Designing a nanobody against an archaeal Rpp14/Pop5 protein

An arginine stands out among the mostly hydrophobic helix residues at this site on the target, an Rpp14/Pop5 family protein from a Candidatus Bathyarchaeota archaeon. All structures and binding outcomes here are computational estimates, and none has been measured.

Target sequence: MTHPRKRYLLLELDLDPQEPGDQKIMYTRLIKTLKDLFGEFGLAQIELRSIESKGNLMIVRCRRGREHMVRCAALMLAFMDGKPIKVRTLRVSGTLNSLKRFLNKGSI

Starting nanobody: QVQLVESGGGLVQAGGSLRLSCAASGYTFTIYVVGWFRQAPGKEREGVAAMDWGGSVTLYADSVKGRFTISRDKGKNTVYLQMDSLKPEDTATYYCAAEVTPPGRPSTYQWGQGTQVTVSS

In silico complex, binder last:
């Protein structure tokens, strides 16, 4: 193996600190947004997977070359029905370990 | 800091066209994705169009598909929204947004101040 086929994205979630436990809800909304924007087939091509969450940070994984689809969905999430939820991409890496350092240090 | 400045709004008759521009300026930065959003009085801000900076992905709200076209000029760091077949329902303040990153720093979303589009019947 000489070329990683996956990319990891460290996402920051704009969660209300008074409403705990919403990382799974945010991931579900990201999936729904990707499906709405790109269809079931497009979502499948992204190969999105939730890897790890801590506080307002979440690491997701996608297929190499699909990060831009995830970034577009994150931009559009800002105005979801009912509750505006903001998701922004802090860092993208070919390795999980480089992102886990940021997860352990907290948001920035 | 990156600044986004919209221009090109105005008053137009229904069926007419406008082209909005959004220029990004500032210190060295990379643009990842850009989008156009709009907000009518008393309503929530909604997404209109988005694209990645490389041009491989373009997205539109269903209400504007076939009428609006998002594009960009990489050399000018400028995003455009061509709006054709305008309807009174398109009346809103239009904002551009971009995901940008200074070198070695996390990305942020930057927003413009907005430009008014008014479509009269």

Numbering is sequential along each chain. The arginine is the target's R71, near H68, C72, L75, M76 and F79. Every substitution is in the nanobody, and each mutant is compared with the template, the best design so far.

1. What does Y109F do in CDR3? Prediction: the mutant ranks worse. The tyrosine lies against the target's L75 and R88 and hydrogen-bonds to the backbone of V87. Phenylalanine keeps the ring without the hydroxyl, and the complex can no longer be modelled reliably, suggesting that the hydroxyl helps anchor the loop.

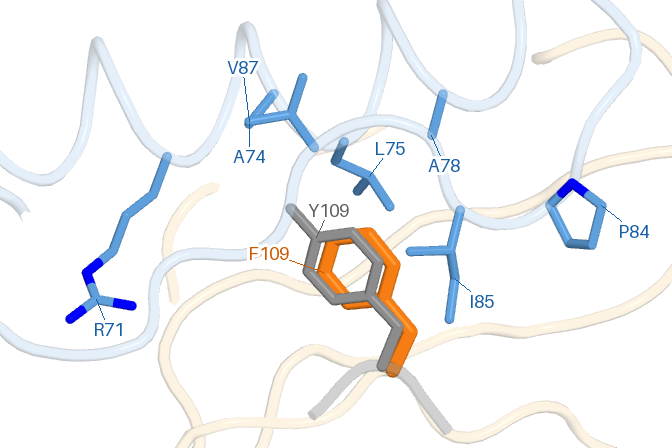
Y109F near target L75 and V87, with the old side chain gray, the new one orange and target residues blue. Only one of the repeated predictions is pictured each time, with dashes for its possible hydrogen bonds; the description keeps to bonds found in a majority of the models.

2. How does A97L, at the base of CDR3, fare? Prediction: it ranks about level, and the template stays. Alanine only grazes the target's L75, whereas leucine rests against it. The binder's E99 meanwhile loses its packing against R71, so the two changes may cancel.

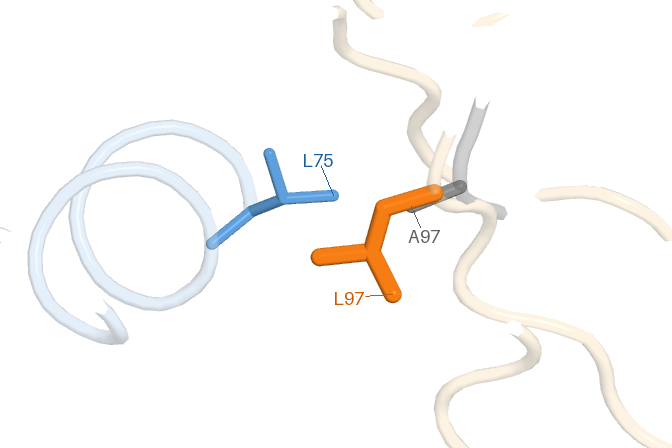
A97L beside target L75.

3. What follows from V33L in CDR1 with L59I in CDR2? Prediction: a large loss. V33 nestles against the target's R71, C72 and L75, while L59 meets L37, F38 and C72. The mutant has no dependable placement. Both substitutions remain hydrophobic, so shape may matter, though their effects cannot be separated.

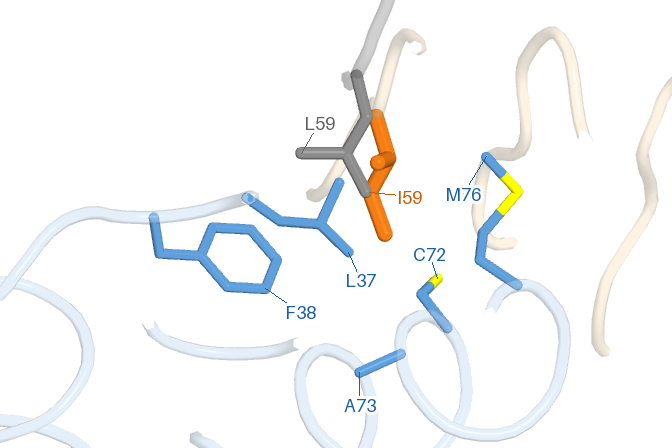
L59I near target L37, F38 and C72.

4. What happens with D52P in CDR2? Prediction: the ranking is essentially unchanged, and the template is kept. Proline touches the target's H68 just as aspartate does, and the binder's A97 and Y109 pick up contacts with F79. A negative charge seems dispensable at position 52.

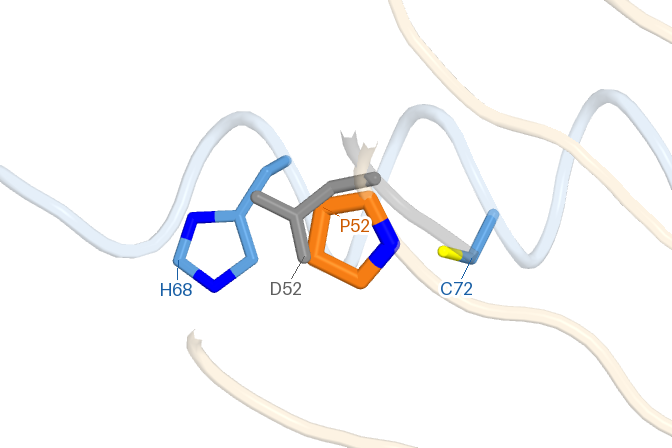
D52P beside target H68 and C72.

5. How do L59P and E99L fare together? Prediction: the mutant is a far poorer predicted binder. Proline shortens a side chain that reaches the target's L37 and F38, and leucine cannot form the salt bridge that CDR3's E99 makes with R71. Either could explain why the binding geometry becomes uncertain.

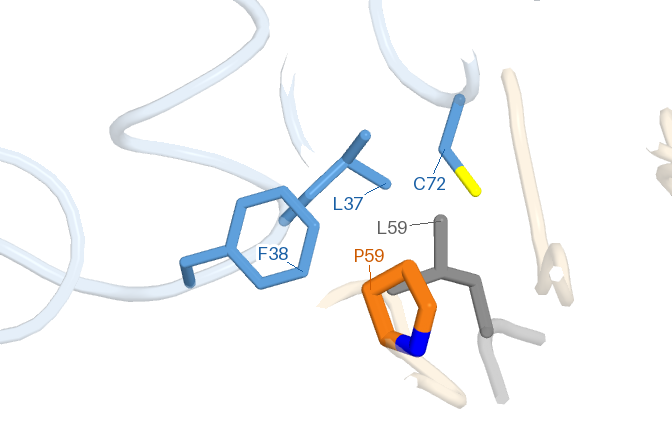
L59P near target L37, F38 and C72.

6. What about Y32E with V33Q, both in CDR1? Prediction: the mutant is much less likely to bind, by the model, and has no trustworthy pose. Both original residues lean on the target's R71. Glutamate might pair with arginine, but the combination removes a ring and brings a polar amide toward C72 and L75, plausibly spoiling the packing.

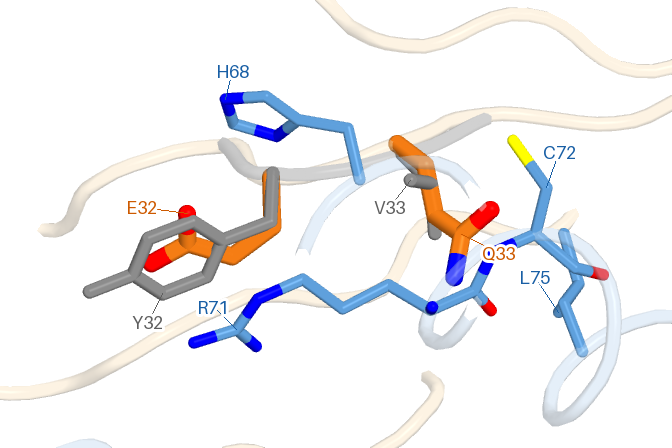
Y32E and V33Q, laid onto the template's pose, near target R71, C72 and L75.

7. Where does D52T leave the design? Prediction: it ranks worse. Aspartate sits against the target's H68, while the threonine mutant cannot be placed with confidence. Since proline is tolerated, lost charge alone is an unlikely cause, and the contacts offer no other.

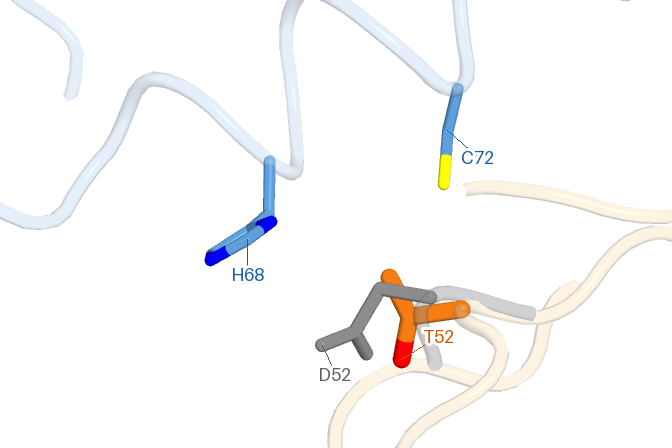
D52T beside target H68 and C72.

8. What comes of pairing Y32E with Y109M? Prediction: a loss. The binder gives up one ring at the target's R71 and another at L75 and R88, and its pose becomes unreliable. Methionine cannot stand in for a hydroxyl, which fits the Y109F result, but Y32E may contribute too.

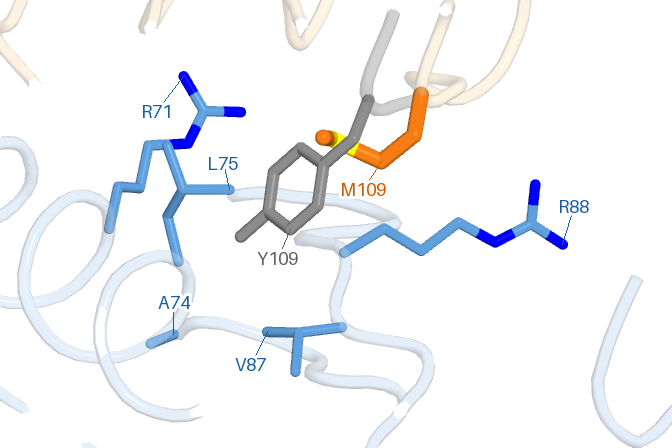
Y109M near target L75, V87 and R88.

9. And Y109E alone? Prediction: this is a poorer predicted binder, with no well-defined complex. Glutamate could in principle attract the target's R88, but it is a poor partner for hydrophobic L75. Taken together, the substitutions here suggest that the site wants both the ring and the hydroxyl of tyrosine.

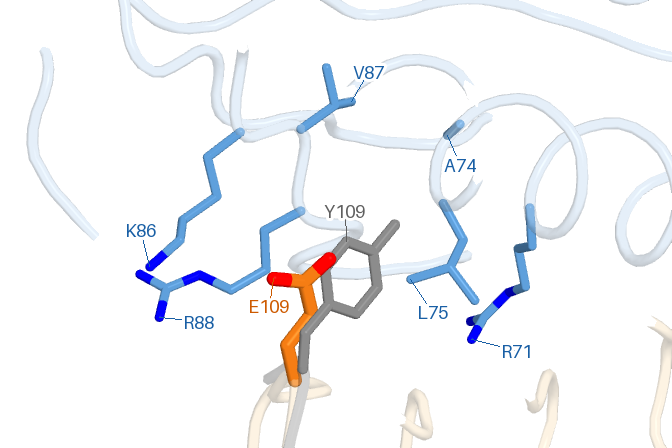
Y109E near target L75, V87 and R88.

10. What is the effect of Y32R with A50E? Prediction: the mutant ranks far worse. Y32 normally touches the target's R71, and CDR2's small A50 touches M76. No convincing pose emerges. Arginine may repel R71, or glutamate may be crowded into a hydrophobic spot where its charge is costly.

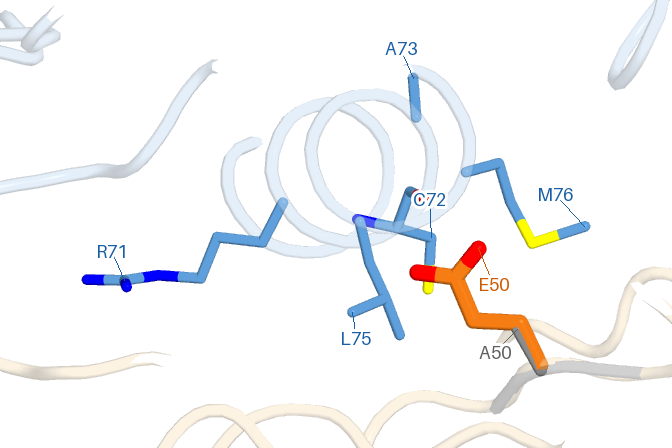
A50E, laid onto the template's pose, near target C72, L75 and M76.

11. How does V33P combine with D52S? Prediction: a large loss, with the binder's position left unclear. Proline restricts the backbone where valine meets the target's R71, C72 and L75, and serine offers less surface to H68. Neither is tested alone, so the cause remains open.

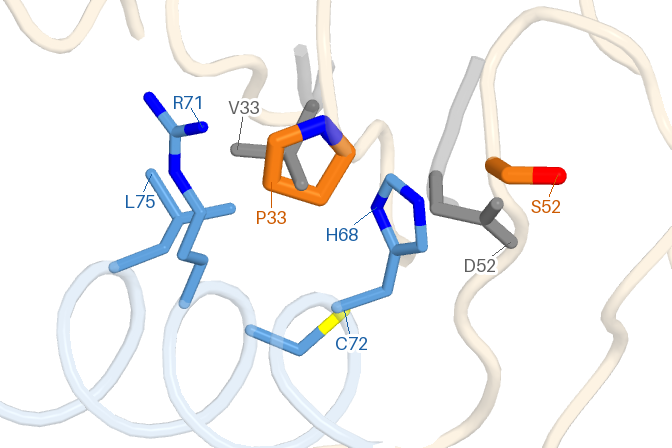
V33P and D52S near target H68, R71, C72 and L75.

12. What does Y32W change? Prediction: the ranking hardly moves, so tyrosine stays. Tryptophan lies against the target's R71 as tyrosine does. Aromatic faces suit arginine's flat, charged end, and the larger ring seems to add nothing.

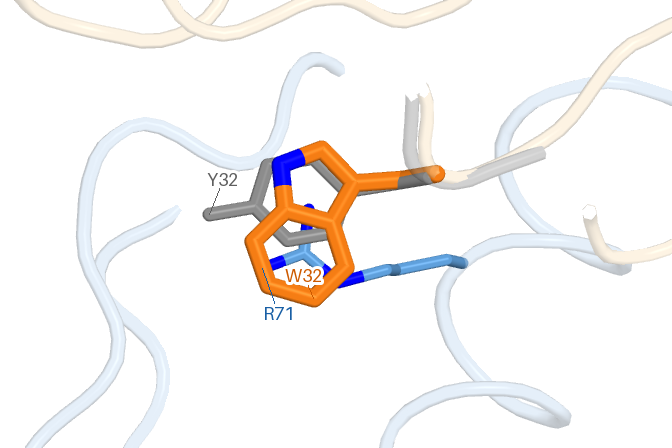
Y32W beside target R71.

13. How does D52L compare? Prediction: it is far less likely to bind, by the model. Leucine puts a bulkier, nonpolar group where aspartate meets the target's H68, and the pose is no longer credible. Crowding is possible, but the trouble with smaller threonine suggests that exact shape or loop conformation also matters.

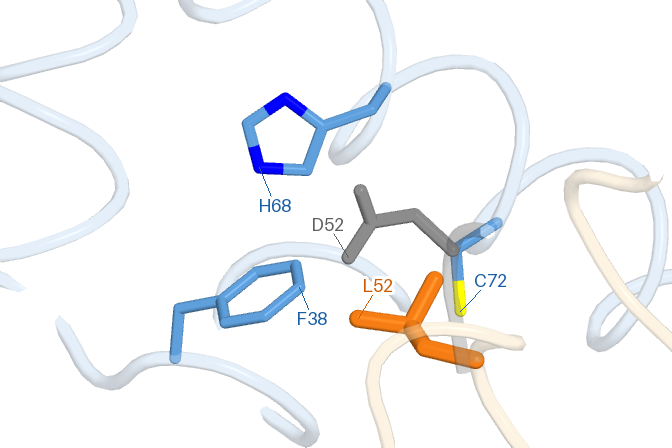
D52L near target F38, H68 and C72.

14. What does V33Y bring? Prediction: a large loss, and the docking becomes doubtful. Valine fits against the target's R71, C72 and L75, where a tyrosine ring probably lacks room. This substitution shows that changing position 33 can be enough for a steep drop, consistent with the paired mutants.

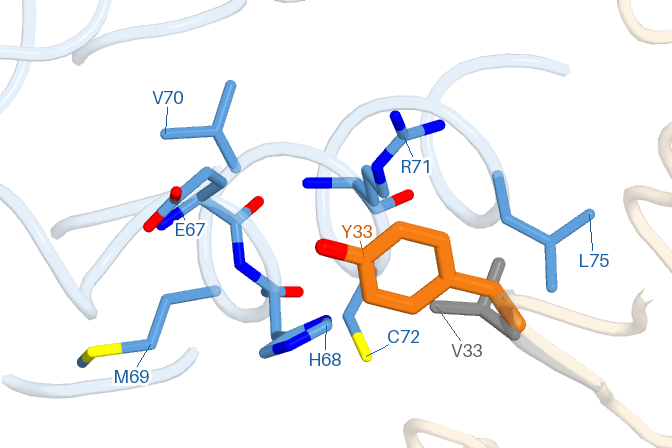
V33Y, laid onto the template's pose, near target R71, C72 and L75.

15. What happens with P106F in CDR3? Prediction: the mutant is a better predicted binder and becomes the template. Proline reaches only the target's L90 and I108; phenylalanine keeps both and adds L10, R91 and F102. The ring appears to fill a largely hydrophobic patch, outweighing the loss of the hydrogen bond from the binder's S107 to the T89 backbone.

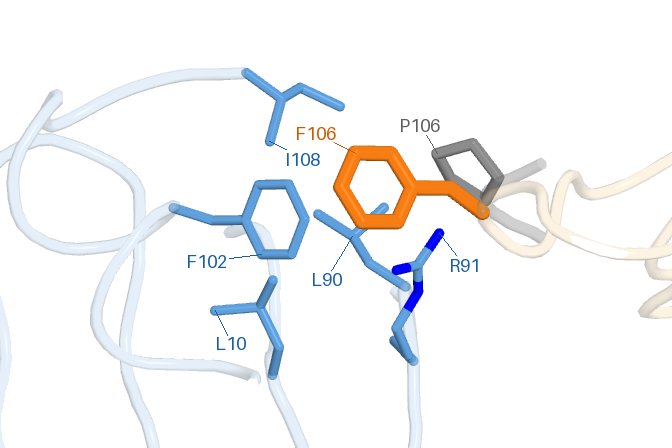
P106F among target L10, L90, R91, F102 and I108.

16. With F106 in place, how does neighboring S107H fare? Prediction: it ranks worse. Serine now touches the target's L90 and forms a backbone-to-backbone hydrogen bond with it. Histidine keeps both interactions and adds T89, while the binder's E44 reaches G82. These contacts do not explain the drop.

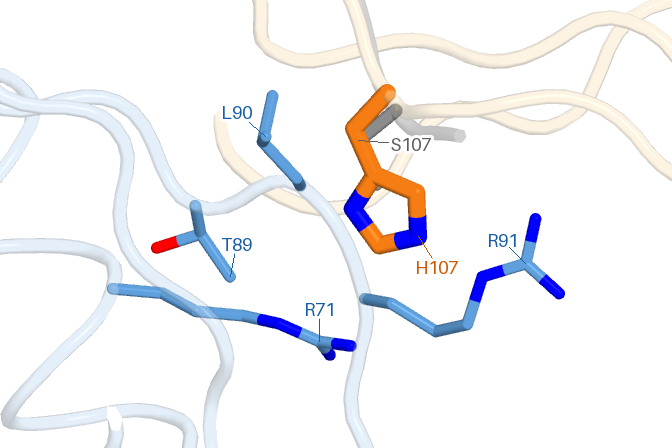
S107H near target R71, T89 and L90.

17. And S107R? Prediction: a large loss. Arginine gives up serine's contacts with the target's L90 and brings positive charge close to R71, so repulsion is a likely contributor. The binder also loses E99's packing against R71 and a hydrogen bond from S56 to H68. New contacts with the target's M69 and F79 evidently do not compensate.

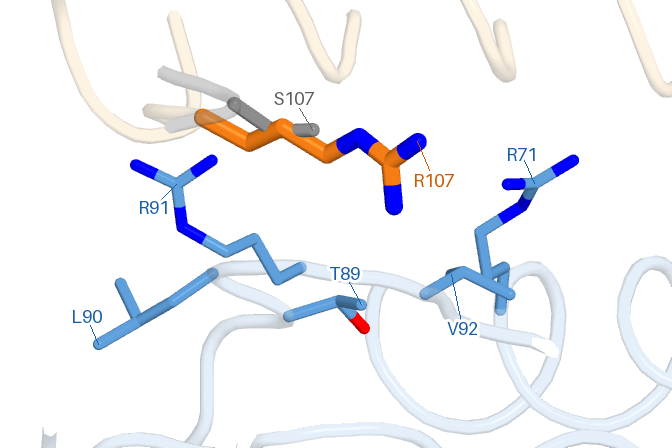
S107R near target R71, T89 and L90.

18. What does D52T do on the F106 template? Prediction: it ranks far worse. Threonine still touches the target's H68, but the binder's S56 loses its hydrogen bond to that histidine, and V57 loses contact with it too. Position 52 may therefore help set how the rest of CDR2 lies.

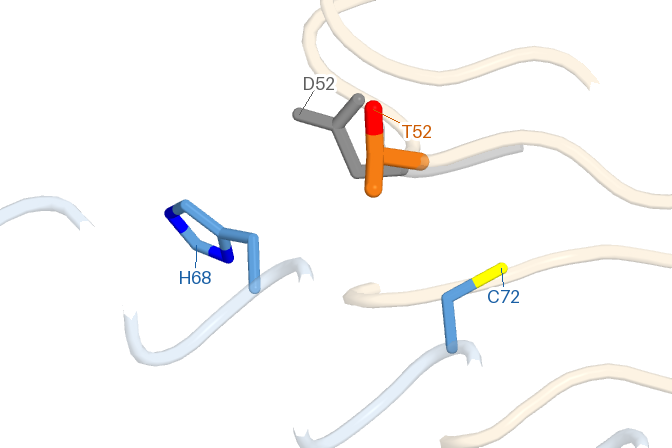
D52T on the F106 template, beside target H68 and C72.

19. What results from V34I in CDR1 with R105S in CDR3? Prediction: a large gain, and both are carried forward. Before and after, position 34 only brushes the target's L75, and position 105 its R91. Elsewhere, the binder's framework F37 gains contact with M80, E44 meets D81, and R45 hydrogen-bonds to the F79 backbone, although the S56 bond to H68 is lost. Removing a positive charge near R91 could help, as could a slight reseating of the framework, but neither substitution can be credited alone.

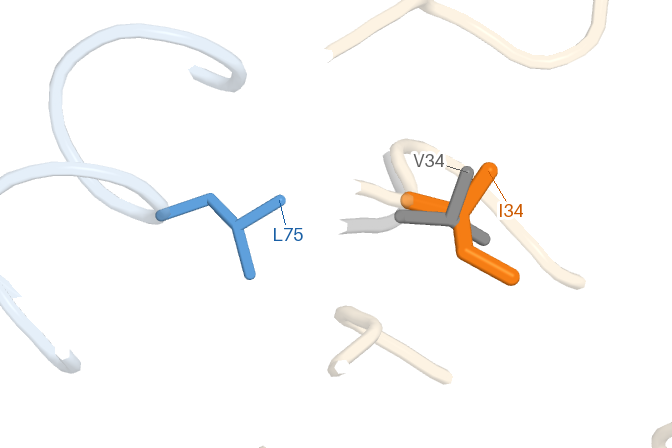
V34I near target L75.

The best design carries V34I, R105S and P106F. It ranks far better than the start, and its interface is modelled with confidence.

Final nanobody: QVQLVESGGGLVQAGGSLRLSCAASGYTFTIYVIGWFRQAPGKEREGVAAMDWGGSVTLYADSVKGRFTISRDKGKNTVYLQMDSLKPEDTATYYCAAEVTPPGSFSTYQWGQGTQVTVSS

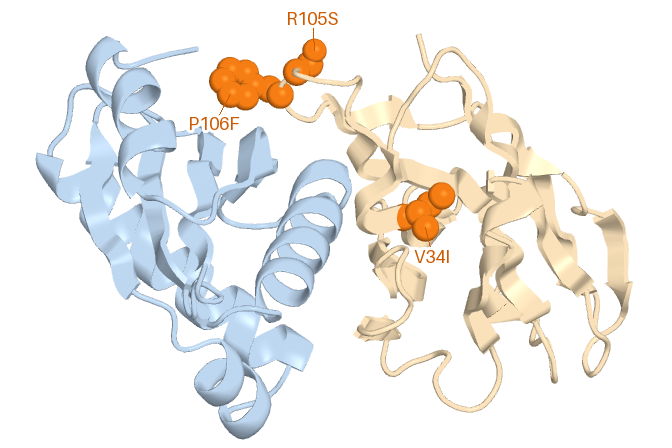
The final complex, with the target pale blue, the binder pale orange and the side chains that differ from the start as orange spheres.

What does this target want? The predictions favor a compact valine at binder position 33 against the target's R71, C72 and L75, and a large hydrophobic ring at 106 for the patch around L10, L90 and F102. They favor tyrosine at 109, combining packing with a hydrogen bond to the target backbone (at T89 in the final design), and small serine at 107. Aspartate or proline suits 52, and isoleucine at 34 with serine at 105 is favored as a pair.

Around the target's R71, the models keep an aromatic residue at binder position 32 and a salt bridge from E99. The binder's A50, V57 and L59 cover the target's L37, F38 and M76, while its F37, R45 and W111 gather around F79, though none of these is tested singly. The predictions argue against bulk at 33, threonine or leucine at 52, replacing Y109, and histidine or arginine at 107, especially where that brings positive charge toward R71.